# Mutating a nanobody against a Bacillaceae DUF3168 protein

The target is a DUF3168 domain-containing protein from Bacillaceae, possibly one domain of a longer chain.

Target sequence: MSEVINKLKTVVLNQVSSEIIESNPPFVEPIVSSVVYILTAPFDLKDAYEHATYDYTNDEFEVETVQVMNERLQQIMDTLETTPSSKLGKFIIKLYLNSLSELASISESWKHLYNEVTKCLQV

Starting nanobody: EVQLLESGGGLVQPGGSLRLSCAASGRTSSIIIMAWFRQAPGKERELVSEIINIGGTYYADSVKGRFTISRDNSKNTLYLQMNSLKPEDTAVYYCNAWIWDSYEDYYYWGQGTLVTVSS

Folding the sequences together gives this model.
Amino acid sequence: MSEVINKLKTVVLNQVSSEIIESNPPFVEPIVSSVVYILTAPFDLKDAYEHATYDYTNDEFEVETVQVMNERLQQIMDTLETTPSSKLGKFIIKLYLNSLSELASISESWKHLYNEVTKCLQV
Amino acid sequence: EVQLLESGGGLVQPGGSLRLSCAASGRTSSIIIMAWFRQAPGKERELVSEIINIGGTYYADSVKGRFTISRDNSKNTLYLQMNSLKPEDTAVYYCNAWIWDSYEDYYYWGQGTLVTVSS
């Protein structure tokens, strides 16, 4: 498993609250995997997994990156048979946004993505 | 703080149309999801439709093909176009906004607008 994927999974797991883990243990792993799938978009688009060294940041993201991340968010809602306003949908969105915020605190590239994603989500 | 003001409800015959509006004001830049809910007498409030800018739209099965959610960014206004109305669509319709702001989330509700579908 790529070091990048493992680091992204760790970031996501750190955002999971103990209350949600205890109340929804059968669903935690699919949800974490789904959020990681969104967060891997920058690396998928650059085919950069083999060159990632221990830094899950990417200094140059492809112009399509935010669009692919947004499409992936919609895809996981469909796959998990949920909607954004449901309890599960809001949990997914919180987990996703909190993970992006953590990445943005340690990387200017992720900070740029965080700003673009949150701008796109706003009504 | 976000304030939501619904309008456009009224009395309409079966098969008719109405357009609901929800004007949002205040800290609207933090709104992630906007939605329409409805509550018929003696029933629980139920989701009708929702929109997230990048995630597309959702419709309850009972309204698919008849209702269309949209928004006007320049006016911070959410719309629900309701066509082919049926008596079972009779309800108070509520606008709802979900805000995520730096690890906290908030819900805001409008006061509702009544839609009555009757012969």

The site spans several helices, a loop at T83, P84 and S85, and the chain end at Q122 and V123. It offers hydrophobic surface at I93, L97 and L121, and positive charge at K90 and K94. The nanobody's CDR1 lies against the chain end, CDR2 reaches both that end and the loop, and CDR3 follows the helix carrying the lysines. Numbering is sequential along each chain and follows no antibody scheme.

All structures here are predicted, and each outcome is read from a model's scoring of the interface, with nothing measured. Each mutant is built on and compared with the reference, the best design up to that point.

## S29P/G55Q/W98Y

This mutant is far inferior to the starting design by the score, and it has no reliable pose. In the reference, the binder's S29 makes a backbone hydrogen bond to target Q122, G55 grazes target Q74, and W98 rests on target K90, I93 and K94. Proline constrains the backbone and tyrosine covers less surface than tryptophan, but the three effects cannot be separated.

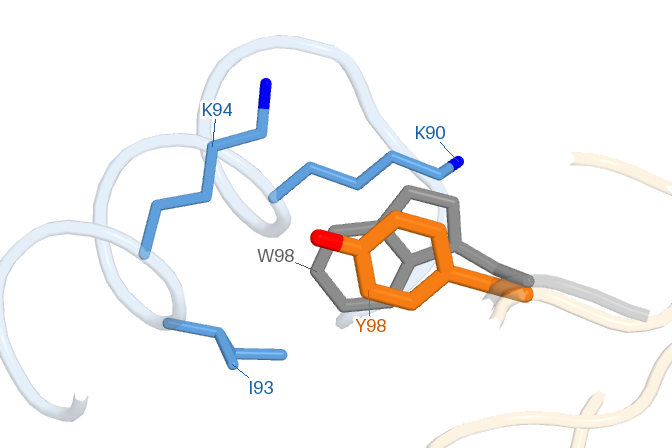
W98Y in the mutant laid onto the earlier pose, with the old side chain gray, the new one orange, and target K90, I93 and K94 blue. Dashes in these pictures mark polar contacts in a single prediction; a bond that most other predictions lack is treated as absent in the text.

## I52M/N53L

By the score, this CDR2 pair is far inferior, and the model cannot place it with confidence. Both original residues touch target L121, and N53 also hydrogen-bonds to the backbone of target C120 and Q122. Leucine's side chain cannot make those bonds, which may contribute, although neither mutation is tested alone.

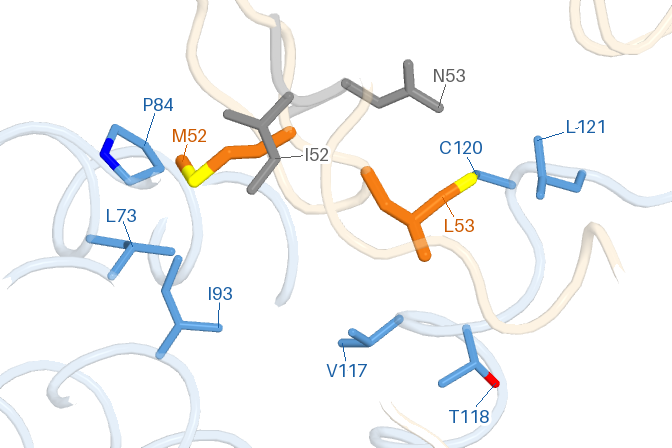
I52M and N53L near target L73, P84, I93, C120 and L121.

## I32Y/M34R

The result is far inferior by the score, again without a dependable pose. In CDR1, I32 lies against target L121 and M34 against target V123. A bulky ring and a positive charge may each be hard to fit at these hydrophobic contacts.

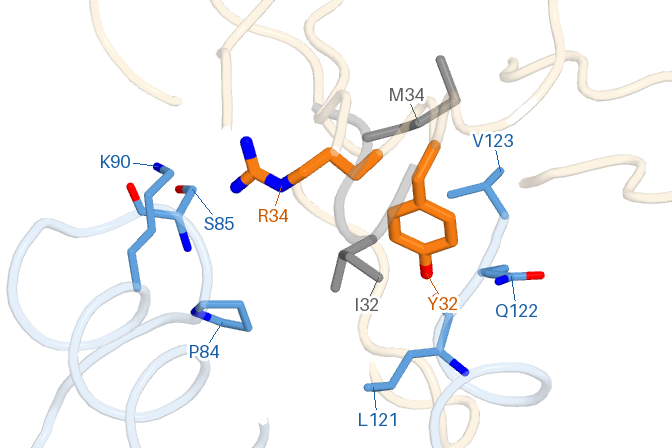
I32Y and M34R, laid onto the earlier pose, near target K90, L121, Q122 and V123.

## S29T/I52Q/Y107F

This mutant scores as far inferior, and its placement is uncertain. I52Q puts a polar amide where the binder meets target L121, a plausible cost. S29T adds a branch to the residue bonded to target Q122, and Y107F removes the hydroxyl from the ring lying on target K90, so either could also matter.

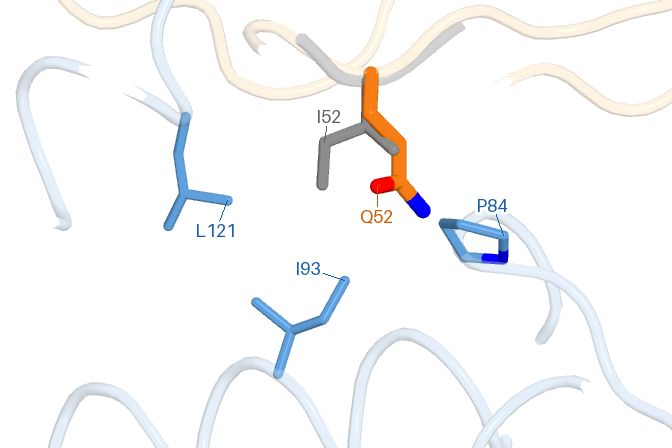
I52Q, laid onto the earlier pose, with target P84, I93 and L121.

## I52M/Y103A/Y107D

By the score, this mutant is far superior, and it becomes the reference. M52 keeps isoleucine's contact with target L121 and extends to P84 and I93, as suits a longer, flexible hydrophobic chain. D107 replaces ring packing on target K90 with a salt bridge. A103 gives up tyrosine's hydrogen bond to target S101 and only brushes N98. Elsewhere, the binder's I32 gains contact with target Q122, and its L47 with target S85.

The wider packing and the charge pair are likely contributors, though neither is isolated. Since M52 is acceptable here, N53L becomes the stronger suspect in I52M/N53L.

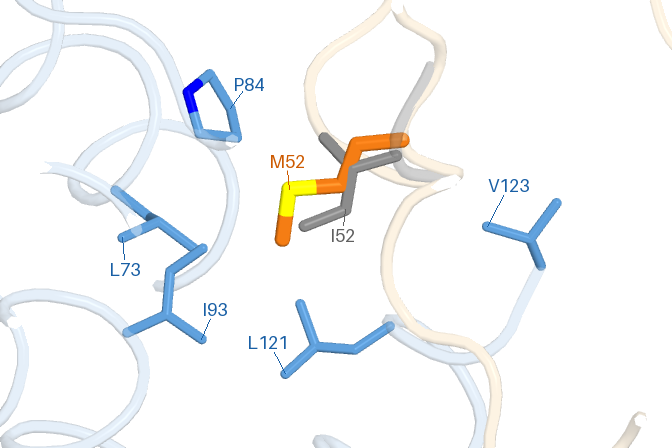
I52M with target L73, P84, I93, L121 and V123.

## N53D

This single mutation is far inferior by the score and leaves no trustworthy pose. The binder's N53 hydrogen-bonds to the backbone of target C120 and lies against C120 and Q122. Aspartate has almost the same shape but is negative and lacks a side-chain hydrogen-bond donor. The likely problem is a charge placed among backbone carbonyls, close to the target's C-terminus.

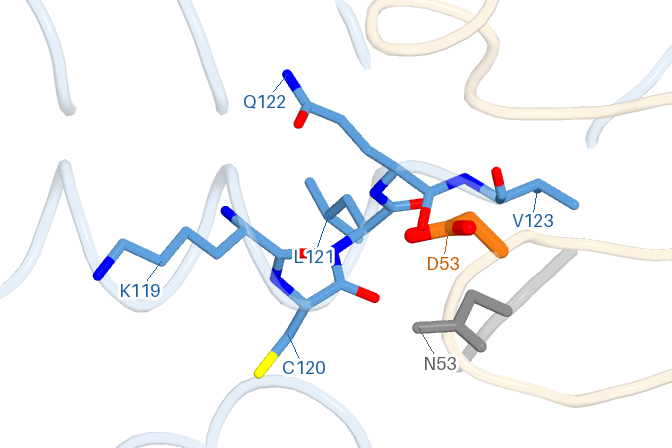
N53D, laid onto the earlier pose, beside target K119 through V123.

## A103Y

Restoring the tyrosine is superior by the score, and the mutation is carried forward. Where alanine hardly reaches target N98, the ring lies on N98 and S101, and the residue hydrogen-bonds to both the side chain and backbone of target E102. These gains apparently outweigh two lost hydrogen bonds, from binder S29 to target Q122 and from binder R71 to target V123. The earlier triple mutant thus seems to have advanced despite Y103A.

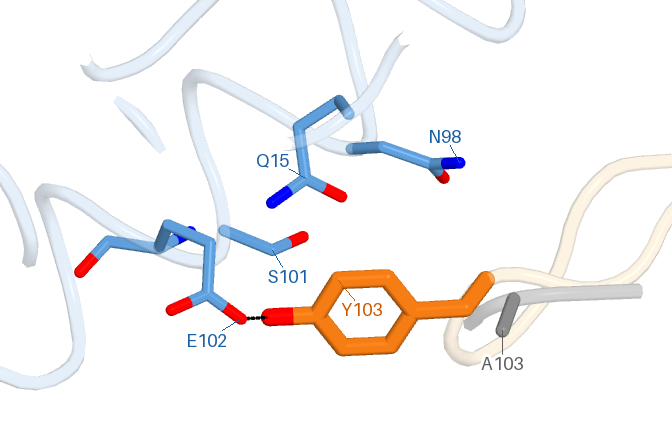
A103Y with target Q15, N98, S101 and E102.

## G56S/Y58L

The score rates this pair superior, making it the new reference. In CDR2, S56 is as marginal to target Q74 as glycine was, and L58 takes over tyrosine's contact with target T83. The binder's L47 loses its contact with target S85. These contacts do not explain the gain, and neither mutation can claim it alone.

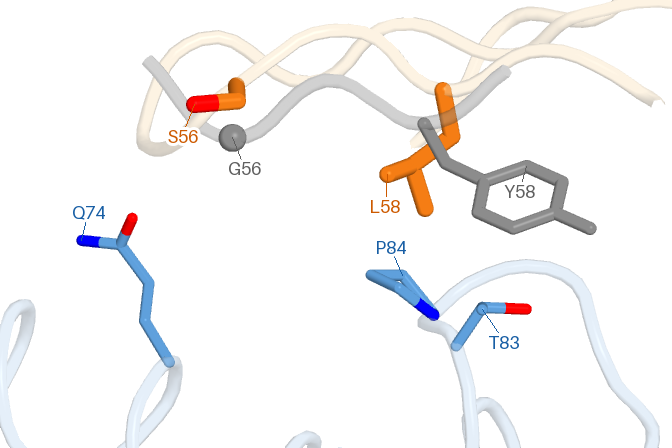
G56S and Y58L with target Q74, T83 and P84.

## I31T/E50T/G55E

This mutant is inferior by the score. T31 gains packing and a backbone hydrogen bond with target V123, which isoleucine only skims, and E55 reaches target Q74 and P84. However, T50 keeps only packing on target S85, losing glutamate's contact with P84 and its hydrogen bonds to the S85 side chain and backbone. Threonine is probably too short to serve this loop, and the added contacts do not rescue the combination.

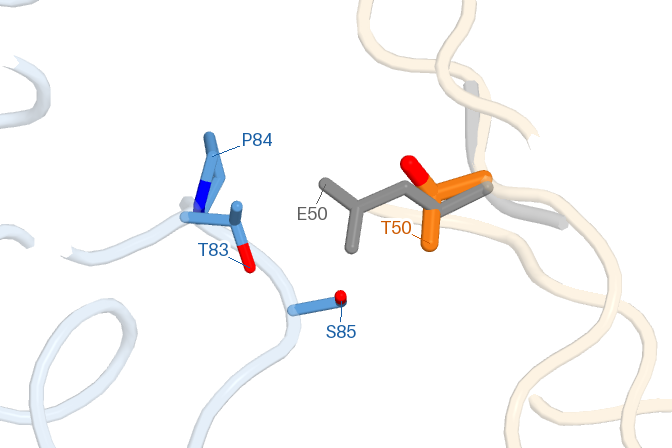
E50T beside target T83, P84 and S85.

## N53Q/N96D/D107E

The score puts this mutant about level with the reference, which stays in place. Q53 trades hydrogen bonds to the backbone of target C120 and Q122 for packing on C120 and L121. E107 preserves the salt bridge to target K90, and D96 adds a second where asparagine made little contact. Either acid therefore seems workable at binder position 107. The extra bridge might offset a cost at position 53, or all three mutations might be nearly neutral.

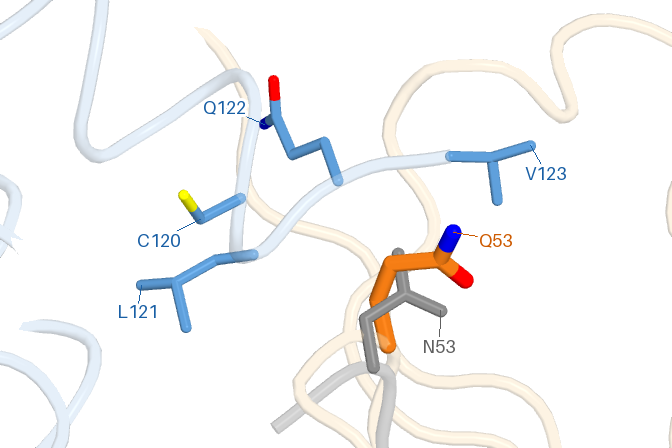
N53Q with target C120, L121, Q122 and V123.

## I32L

Moving one methyl branch gives a mutant that is inferior by the score. L32 retains contact with target Q122 and adds L121, while binder I31 and N53 gain packing on target V123 and L121, respectively. However, the binder's W100 loses its backbone hydrogen bond to target Q122. Isoleucine's shape may hold the target's chain end in a better position, and more packing does not make up the difference.

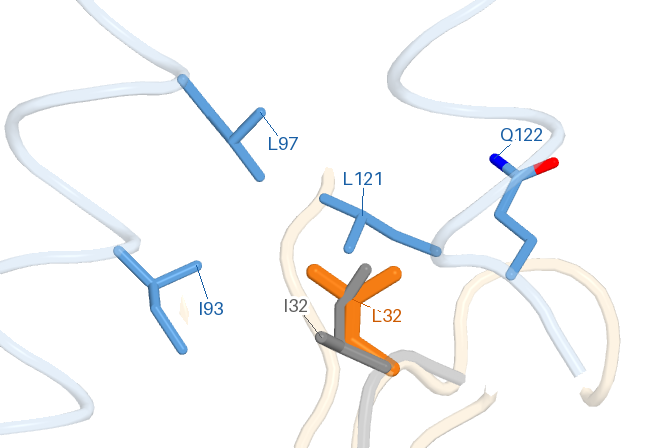
I32L with target I93, L97, L121 and Q122.

## N96Q/Y103N/D107Y

This CDR3 combination is far inferior by the score. N103 hydrogen-bonds to target S101 and Y114 but loses the ring's packing and the bonds to E102. Y107 touches and hydrogen-bonds to target K90 without a salt bridge, and Q96 remains at the fringe of that lysine.

The binder's W100 also shifts, exchanging its hydrogen bond to target N98 for packing and doing the reverse at Y114. Binder E50 loses target P84, while S29 regains its bond to target Q122. Losing the ring and the charge pair together plausibly accounts for the drop.

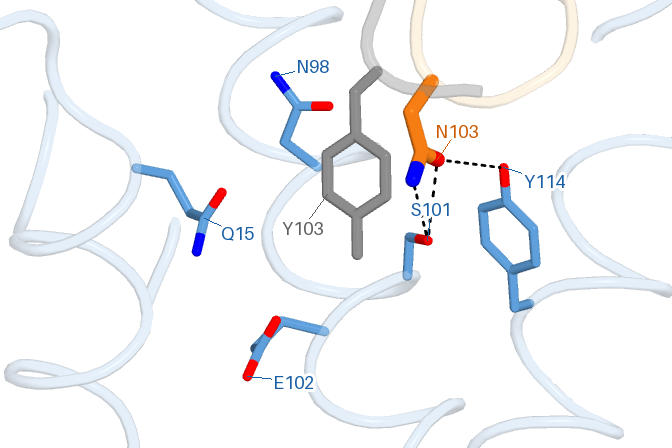
Y103N with target Q15, N98, S101, E102 and Y114.

## N53F

Phenylalanine at this position is inferior by the score. Its ring covers target L73, V117, C120 and L121, but asparagine's hydrogen bonds to the target backbone are gone. The binder also loses the I54 contact with target L121 and the W100 backbone bond to target Q122. The added hydrophobic surface appears to repay only part of that cost.

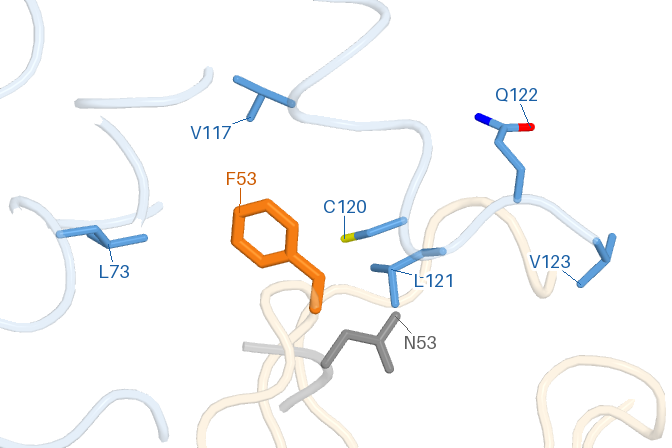
N53F with target L73, V117, C120, L121, Q122 and V123.

## S30N/Y103I

By the score, this pair is far inferior. N30, like serine, scarcely meets target Q122, whereas I103 has no lasting contact to replace tyrosine's with target N98, S101 and E102. The binder's W100 loses its packing on target K94 and its bond to Q122, though I31 and L47 gain contacts with target V123 and S85. The changes point toward Y103I, without excluding a cost from S30N.

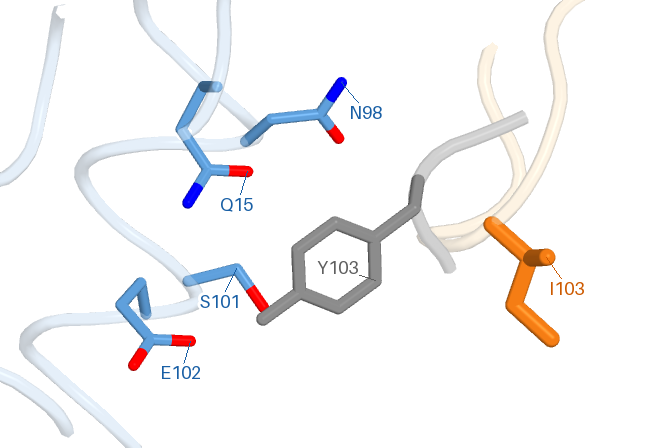
Y103I with target Q15, N98, S101 and E102.

## N53V/S56T/Y103W

The score ranks this mutant as far inferior. V53 lies against target L121, Q122 and V123 but loses asparagine's hydrogen bonds. W103 turns toward target Q15, L95 and N98, abandoning S101 and E102, which suggests that an aromatic ring alone cannot replace tyrosine. The binder's W100 gains packing on target N98 but loses its bond to Q122. T56 adds packing and a hydrogen bond at target Q74, evidently not enough to compensate.

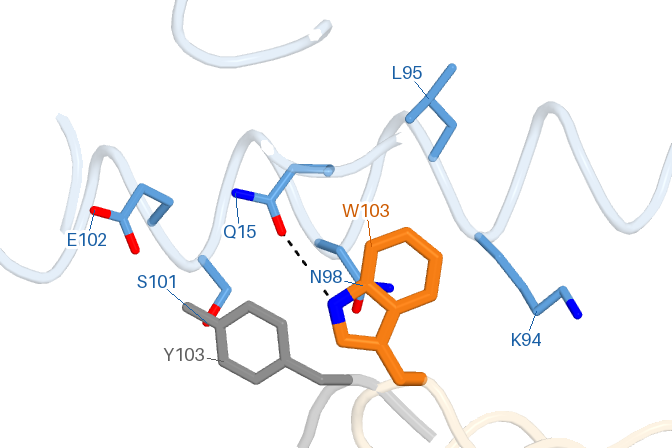
Y103W with target Q15, K94, L95, N98, S101 and E102.

## I54N/W98F/D105E

This mutant is far inferior by the score, with no convincing pose. In the reference, I54 lies on target N70, Q74 and L121, W98 covers target K90 and I93, and D105 forms a salt bridge with target K94. The mutations make the first polar, shrink the second and lengthen the third. Any of these could disturb the fit.

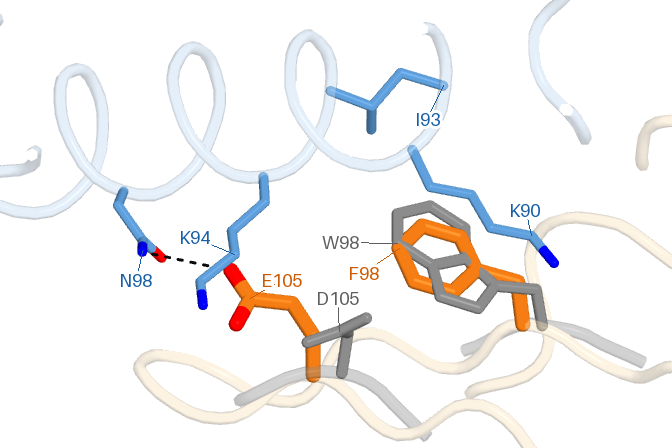
W98F and D105E with target K90, I93, K94 and N98.

## The resulting design

The best design carries I52M/G56S/Y58L/Y107D, with Y103 restored. It is far superior to the start by the score, and its interface is predicted with confidence.

Best nanobody: EVQLLESGGGLVQPGGSLRLSCAASGRTSSIIIMAWFRQAPGKERELVSEIMNIGSTLYADSVKGRFTISRDNSKNTLYLQMNSLKPEDTAVYYCNAWIWDSYEDYDYWGQGTLVTVSS

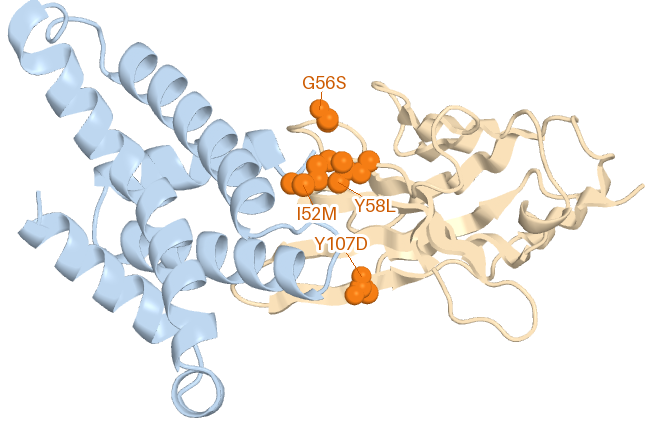
The whole final complex, with the target pale blue, the binder pale orange, and side chains that differ from the start as orange spheres.

## What the predictions favor

Along the target's lysine-bearing helix, the predictions favor acids and aromatic rings in CDR3. Binder D105 pairs with target K94, and an acid at 107 pairs with target K90. Binder W98 covers target K90 and I93, while W100, never mutated, spans target K94, L97, S101 and Y114 and hydrogen-bonds to N98 and Q122. Binder position 103 does best with tyrosine, which combines packing with hydrogen bonds at target S101 and E102.

At the target's T83–S85 loop, the favored binder has a long hydrogen-bonding E50, with hydrophobic I33, M52 and L58 around it. At the target's chain end, it keeps I32, I54 and a neutral amide at 53, where asparagine bonds to the backbone and glutamine is tolerated in one combination.

The clearest changes to avoid in the binder are N53D, N53F and I32L, each unfavorable alone. Replacing W98, shortening E50, or putting asparagine, isoleucine or tryptophan at 103 also looks risky, though only in combined mutants. Added contacts are a poor guide to predicted binding when they come at the cost of well-placed hydrogen bonds.